User: This minibinder is designed against a phage integrase SAM-like domain-containing protein from Paenibacillus. How does it sit?

Target: MSMIKEFEDWLIGNDNKILGRKLSKSSAYKYSRAINTISQDMIKEGLFEKSFYTNTSLQEIEKDILFIKNNKFFISKNQTGHNMYSVALDHFISFLQERD

Starting design: SEEEKIKEAKEILKIVDKLLDRLEKLGKSKSEKNQIKAYMILLAIKDLLAELVALGIVEHIEEIKKRAMRGAKKVFGDNKEIDEALKKLFANN

Predicted structure:
Amino acid sequence: MSMIKEFEDWLIGNDNKILGRKLSKSSAYKYSRAINTISQDMIKEGLFEKSFYTNTSLQEIEKDILFIKNNKFFISKNQTGHNMYSVALDHFISFLQERD
Amino acid sequence: SEEEKIKEAKEILKIVDKLLDRLEKLGKSKSEKNQIKAYMILLAIKDLLAELVALGIVEHIEEIKKRAMRGAKKVFGDNKEIDEALKKLFANN
Repeated sequence: MSMIKEFEDWLIGNDNKILGRKLSKSSAYKYSRAINTISQDMIKEGLFEKSFYTNTSLQEIEKDILFIKNNKFFISKNQTGHNMYSVALDHFISFLQERD
Repeated sequence: SEEEKIKEAKEILKIVDKLLDRLEKLGKSKSEKNQIKAYMILLAIKDLLAELVALGIVEHIEEIKKRAMRGAKKVFGDNKEIDEALKKLFANN
């Protein structure tokens, strides 16, 4: 099973601890694909060589996500997206930490 | 389906409305206890707004943000530092 599908399934099966409710299948689909959209944006800008879904190092991914959150291209996209991309990244970190 | 997305969005909007009402009630006092509760409510609203965006239902987002920021300022204060923190929390610029 691909990591994108693993993350999507994890989102559906995992309660939001703040809200105590499950994410909808539609939102889980969008969040999992948002990670790839962010990866492709960073590749297009010459900052990354490959998608987060092909990286195997949690420490490297966590460092890269911190970098992304301070990157001007991401900040602009996240503002237009009303924080949806930042929320997707936060869920992705939680997913990776639980896989450890 | 589009009908399922609309149904899900209506459920989210009901939760958001209840959270905003709770936030307004907390704004009767600026106690540290109320500030902690308000912060948790604001994080919940942030997550719910992101879900609305993921569903493609964006017409209520700015109204919710404005209502949340007004409620938060009653609890935390209305100064430049609080205003900037709320703008960052809701990705406003």

Advisor: All structures and binding effects here are computed predictions, with no experimental measurement behind them. The 93-residue binder leads with its second helix, which lies across the target loop from Asn16 to Ser24, the helix carrying Ser27 and Tyr31, and the stretch from His82 to Val87. The binder's other helices and tail touch the edges. Each round mutates the incumbent, meaning the best binder so far, and is judged against it.

User: What happens with phenylalanine in place of Leu48 and valine in place of Ala54?

Advisor: Leu48 rests on target Leu19, and Ala54 on target Ser27, Lys30 and Tyr31. The modelled interface deteriorates sharply, leaving no reliable pose. Added bulk may crowd either site, but the two effects cannot be separated.

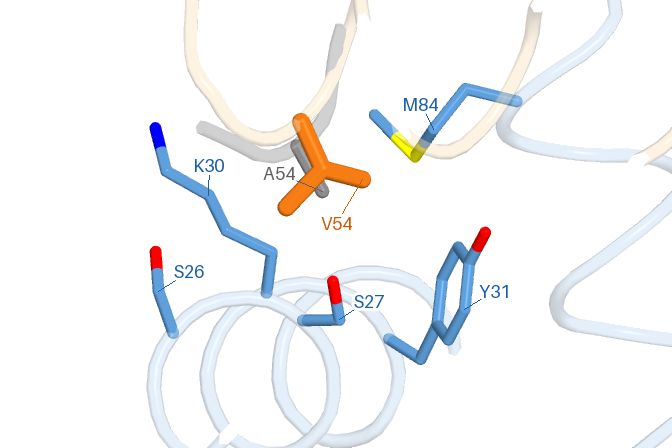
Valine in place of Ala54 near target Ser27, Lys30 and Tyr31, with the old side chain gray, the new one orange and target residues blue. Dashes in these pictures mark polar contacts in a single prediction; the text goes by what most predictions agree on, which may be fewer bonds.

User: And phenylalanine in place of Lys5, with threonine in place of Glu51?

Advisor: Lys5 touches target Ser26. Glu51 forms a salt bridge with target Arg21, lies against Leu23 and has a backbone hydrogen bond with Tyr31. The modelled interface deteriorates so far that placement becomes uncertain. Losing the salt bridge is a plausible cause, though the phenylalanine may contribute.

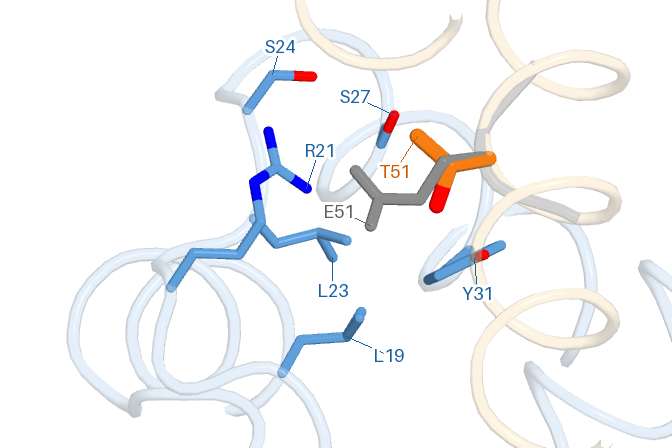
Threonine in place of Glu51, overlaid on the incumbent's pose near target Arg21, Leu23 and Tyr31.

User: What about serine in place of Glu62?

Advisor: Glu62, on the third helix, only grazes target His82. The modelled interface holds level, so the incumbent stays. Serine makes no lasting contact, suggesting the position is peripheral. Elsewhere, binder Met40 replaces Leu43 against target Ile18, and binder Val53 reaches target Gly81.

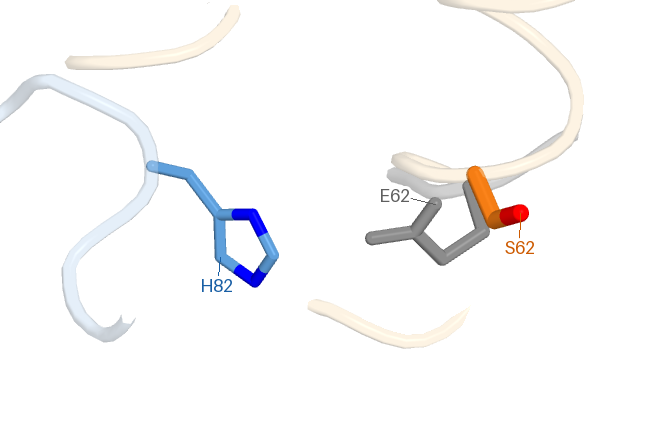
Serine in place of Glu62, with target His82.

User: Arginine in place of Met69?

Advisor: Met69, also on the third helix, has no stable contact with the target. The modelled interface is essentially unchanged. Arginine finds no partner either, which probably explains why.

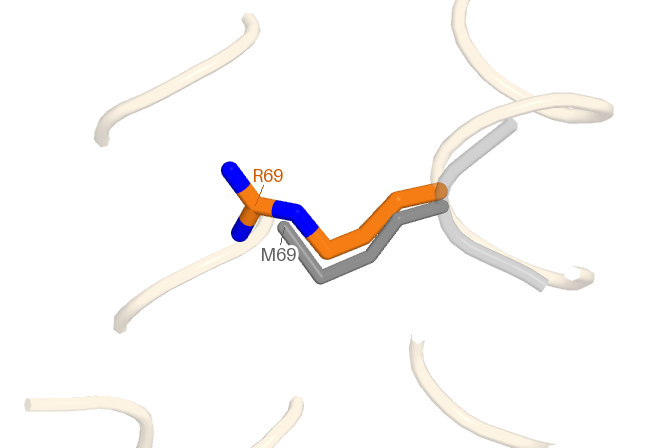
Arginine in place of Met69, with no target residue near enough to draw.

User: How does arginine in place of Glu51 fare?

Advisor: This is the glutamate paired with target Arg21. The modelled interface deteriorates severely, and no convincing pose emerges. A long positive side chain facing another arginine likely turns attraction into repulsion.

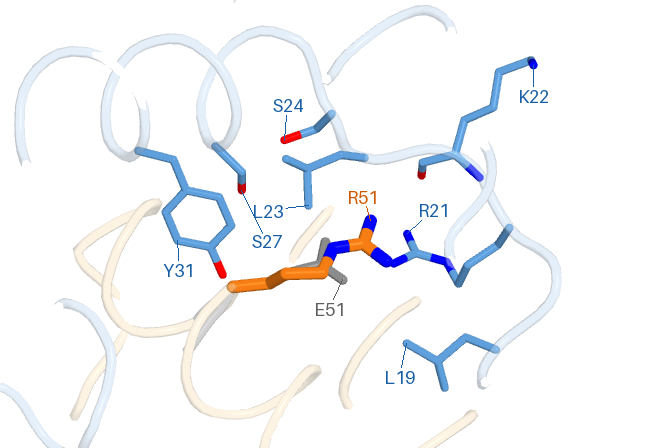
Arginine in place of Glu51, overlaid on the incumbent's pose near target Arg21, Leu23 and Tyr31.

User: Tryptophan in place of Ala44?

Advisor: Ala44 sits against target Leu19. A large deterioration of the modelled interface follows, without a dependable pose. The indole ring is probably too big to fit beside this loop.

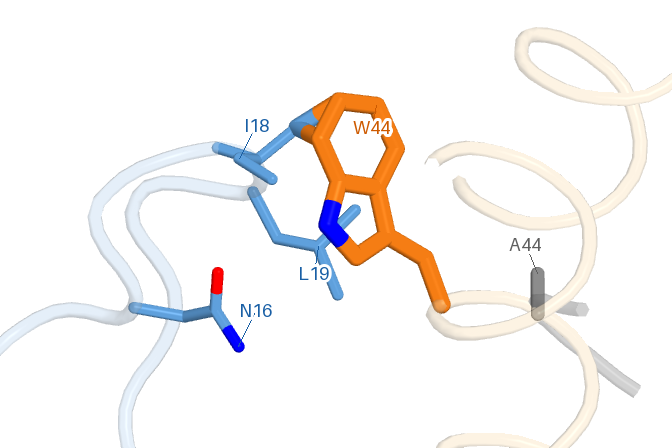
Tryptophan in place of Ala44, near target Asn16, Ile18 and Leu19.

User: What does serine in place of Lys5 do?

Advisor: Lys5 leans on target Ser26 from the first helix. The modelled interface stays about the same. Serine hardly reaches Ser26, so the lysine's contact appears dispensable.

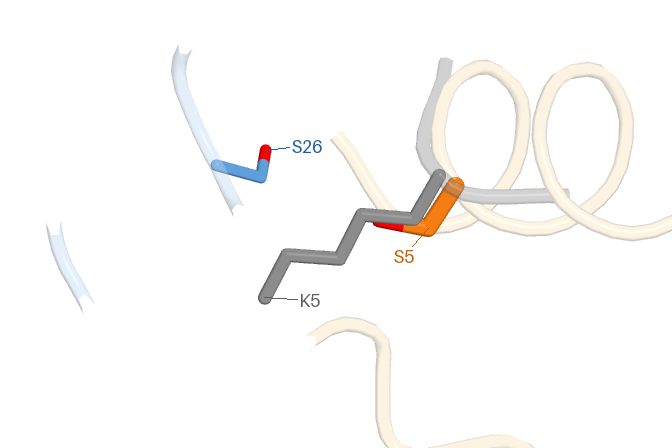
Serine in place of Lys5, with target Ser26.

User: And glutamine in place of Glu62?

Advisor: Glu62 just brushes target His82. There is no appreciable change in the modelled interface. Glutamine brushes it too, and binder Val53 again reaches target Gly81. Charge seems unimportant at position 62.

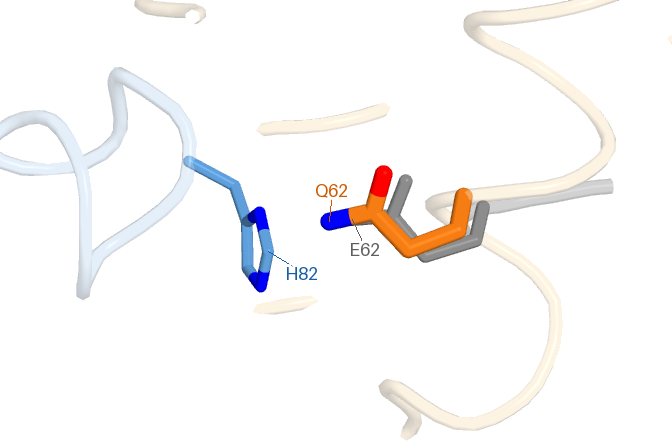
Glutamine in place of Glu62, with target His82.

User: Lysine in place of Val53?

Advisor: Val53, on the second helix, nestles against target His82 and Met84. The modelled interface deteriorates drastically, with no trustworthy placement. Lysine's length or positive charge may suit this spot poorly.

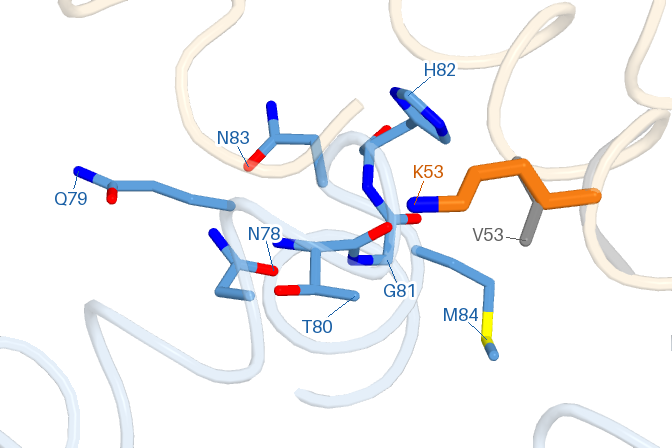
Lysine in place of Val53, overlaid on the incumbent's pose near target Gly81, His82 and Met84.

User: Isoleucine in place of Ala50?

Advisor: Ala50 meets target Met84 and Val87. Here the modelled interface deteriorates heavily, and the binder has no settled position. Although the patch is hydrophobic, it probably lacks room for a branched side chain.

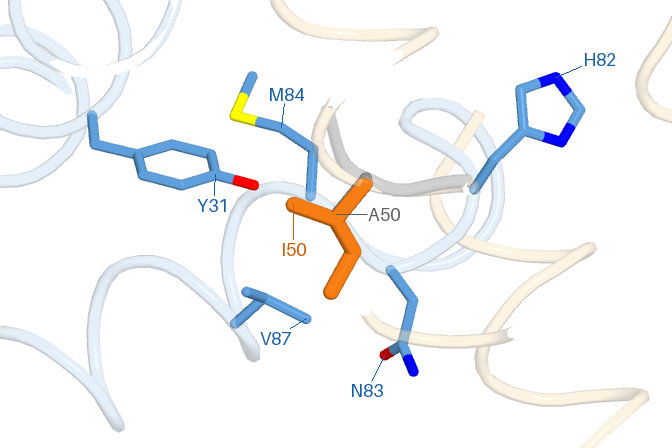
Isoleucine in place of Ala50, overlaid on the incumbent's pose near target Met84 and Val87.

User: What about asparagine in place of Lys5, with glutamate in place of Asp47?

Advisor: Lys5 touches target Ser26, and Asp47 hydrogen-bonds to target Asn16. The modelled interface improves greatly, and this becomes the incumbent. Asn5 hydrogen-bonds to Ser26. Glu47 keeps the Asn16 bond, adds one to target His91 and lies against Ile18 and Leu19, which binder Leu43 and Ala44 no longer touch. Binder Glu51 also bonds to target Ser27. Glutamate's extra methylene plausibly supplies useful reach, but neither mutation can be credited alone.

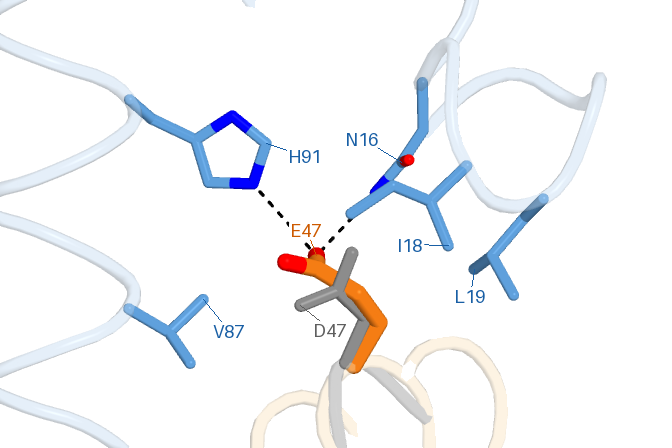
Glutamate in place of Asp47, among target Asn16, Ile18, Leu19 and His91.

User: Arginine in place of Ala91, with glutamine in place of Asn93?

Advisor: In the binder's tail, Ala91 rests on target Gln79 and Asn83, while Asn93 hydrogen-bonds to Gln79. The modelled interface deteriorates markedly. Arg91 only skims target Asn78, Gln79 and Asn83, and Gln93 skims Asn83 with the hydrogen bond gone. The longer side chains may keep the tail from lying close.

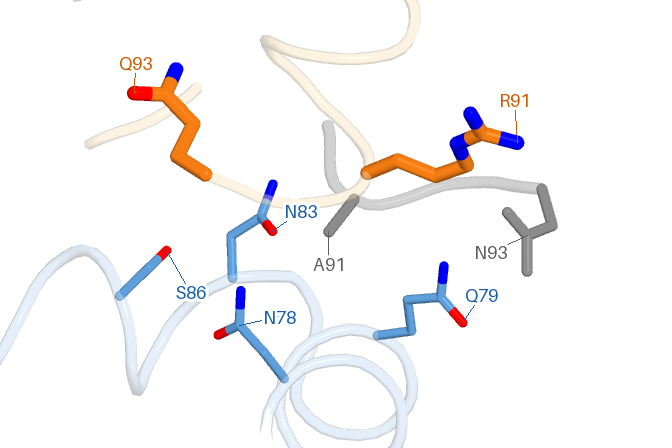
Arginine in place of Ala91 and glutamine in place of Asn93, near target Asn78, Gln79 and Asn83.

User: Glutamine in place of Leu48?

Advisor: Leu48 makes a hydrophobic contact with target Leu19. The modelled interface deteriorates substantially. Glutamine still touches Leu19 and even hydrogen-bonds to target Arg21, but binder Lys46 loses target Val87, Ala50 loses Met84, and Glu51 loses its backbone bond with Tyr31. The polar substitute may unseat the helix.

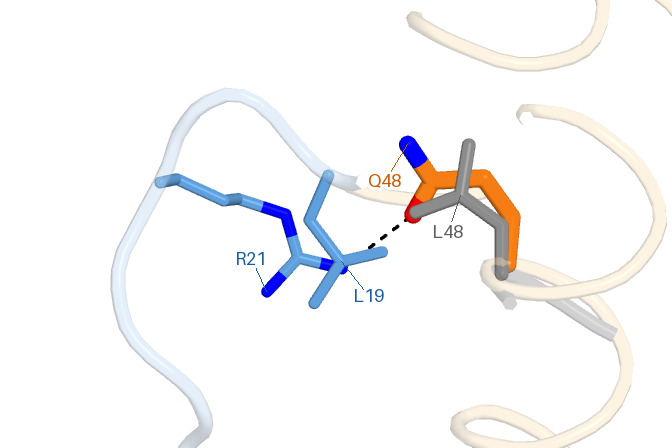
Glutamine in place of Leu48, with target Leu19 and Arg21.

User: How about glutamate in place of Val53?

Advisor: In the incumbent, Val53 contacts target Gly81, His82 and Met84. The modelled interface improves, and the mutation is carried forward. Glutamate keeps Gly81 and Met84 and hydrogen-bonds to His82, while binder Lys65 loses its bond to that histidine. Binder Glu8 trades a hydrogen bond to target Ser24 for a salt bridge with Arg21, and Ala54 gains target Met84. Given the lysine result, the site seems to welcome a hydrogen-bond acceptor over a positive charge.

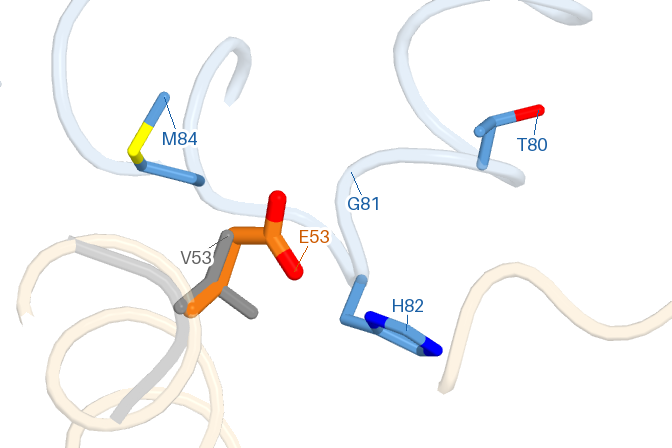
Glutamate in place of Val53, near target Gly81, His82 and Met84.

User: Glutamine in place of Asn92?

Advisor: Asn92, in the tail, scarcely touches target Gln79. The modelled interface improves, making this the new incumbent. Glutamine's contact is just as faint, so the contacts do not explain the gain.

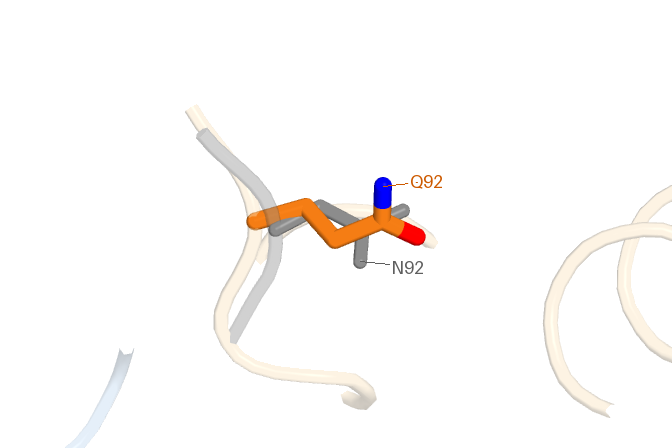
Glutamine in place of Asn92, with no target residue near enough to draw.

User: Aspartate in place of Glu53, with arginine in place of Ala91?

Advisor: Glu53 bonds to target His82 and touches Gly81 and Met84, while Ala91 rests on target Gln79. The modelled interface deteriorates steeply. Aspartate retains those partners, but arginine only grazes Gln79 and Asn83. Binder Glu51 gains contacts with target Ser27 and Tyr31, yet Glu8 loses target Arg21, Lys46 loses Val87, and Glu47 loses His91. Arg91 is suspect, having featured in an earlier setback, though the shorter acid could also shift the helix.

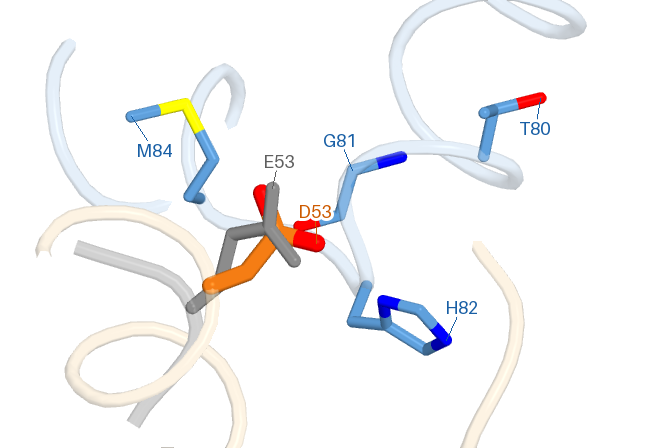
Aspartate in place of Glu53, near target Gly81, His82 and Met84.

User: Lysine in place of Ile61?

Advisor: Ile61 lies against target His82 from the third helix. The modelled interface deteriorates. Lysine keeps that contact, binder Lys65 joins it, and Glu51 bonds to target Ser27, but Glu53 loses its bond to His82. The new charge may draw the glutamate away.

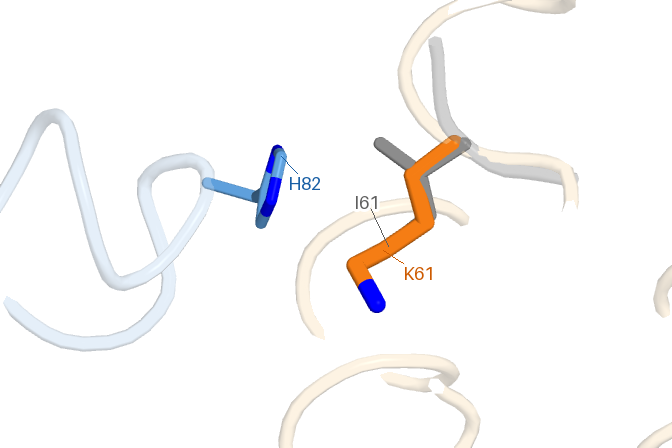
Lysine in place of Ile61, with target His82.

User: What about lysine in place of both Glu53 and Ala54?

Advisor: Glu53 engages target Gly81, His82 and Met84, and Ala54 fits against target Ser27, Lys30, Tyr31 and Met84. The modelled interface deteriorates badly, yielding no credible pose. Lysine at 53 was already harmful in place of valine, and another near target Lys30 may add crowding and repulsion.

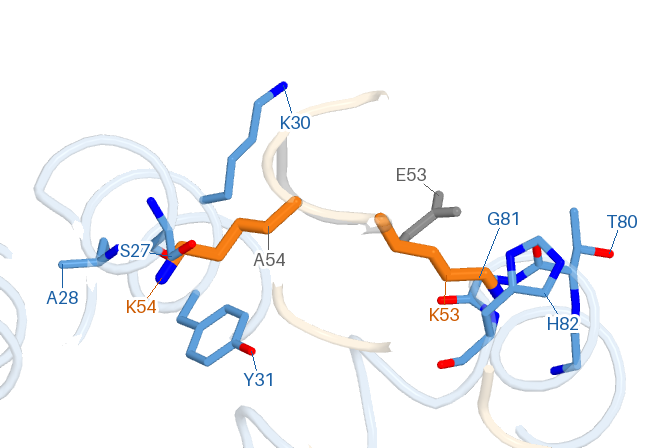
Lysine in place of Glu53 and Ala54, overlaid on the incumbent's pose near target Lys30, Tyr31 and His82.

User: Glutamate in place of Lys46, with alanine in place of Leu55?

Advisor: Lys46 lies along target Asn83 and Val87, while Leu55 lightly touches target Ser24, Ser26 and Ser27. The modelled interface deteriorates sharply, and the pose becomes unreliable. The charge reversal or the loss of leucine's bulk could be responsible.

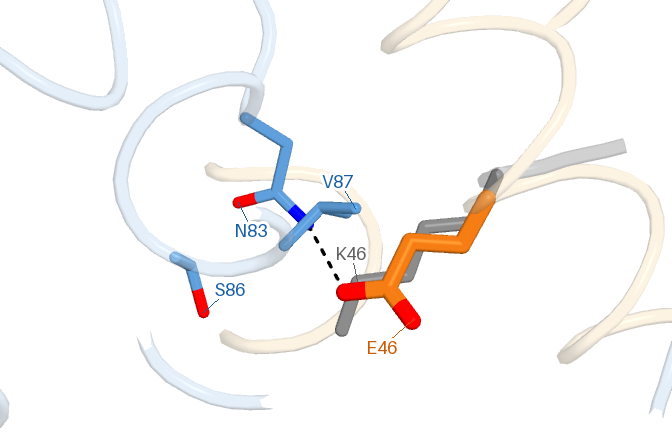
Glutamate in place of Lys46, near target Asn83, Ser86 and Val87.

User: Which design is best overall, and what does this target want?

Advisor: The best carries Asn5, Glu47, Glu53 and Gln92. Its predicted interface is confident and greatly improved over the start.

Final design: SEEENIKEAKEILKIVDKLLDRLEKLGKSKSEKNQIKAYMILLAIKELLAELEALGIVEHIEEIKKRAMRGAKKVFGDNKEIDEALKKLFAQN

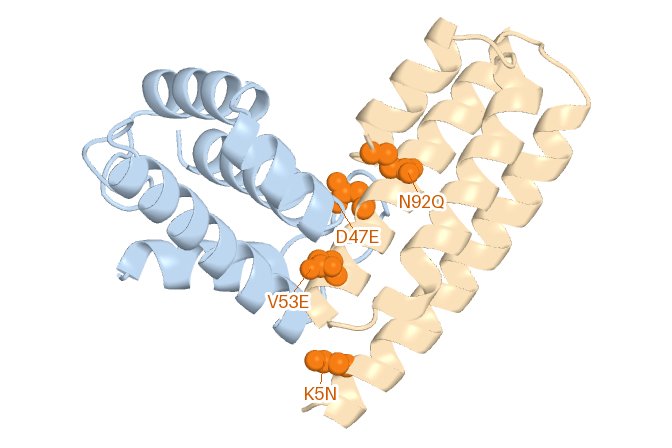
The final complex, with the target pale blue, the binder pale orange and side chains that differ from the start as orange spheres.

The predictions favor a central binder helix with three glutamates: Glu47 reaching target Asn16 and His91, Glu51 pairing with Arg21, and Glu53 bonding to His82. Around them, they favor small side chains at binder positions 44 and 50, and probably 54, with leucine at 48 against target Leu19 and isoleucine at 61 against His82.

At the edges, binder Glu8 also pairs with target Arg21, and Asn5 bonds to Ser26, although its separate benefit is unknown. Glutamine is favored at 92 for unclear reasons. Lys46 and Ala91 are worth keeping, on evidence from paired mutations only, while positions 62 and 69 appear tolerant. The predictions argue against positive charge at 51, 53 or 61, a polar replacement for Leu48, and bulk where the helix's alanines face the target.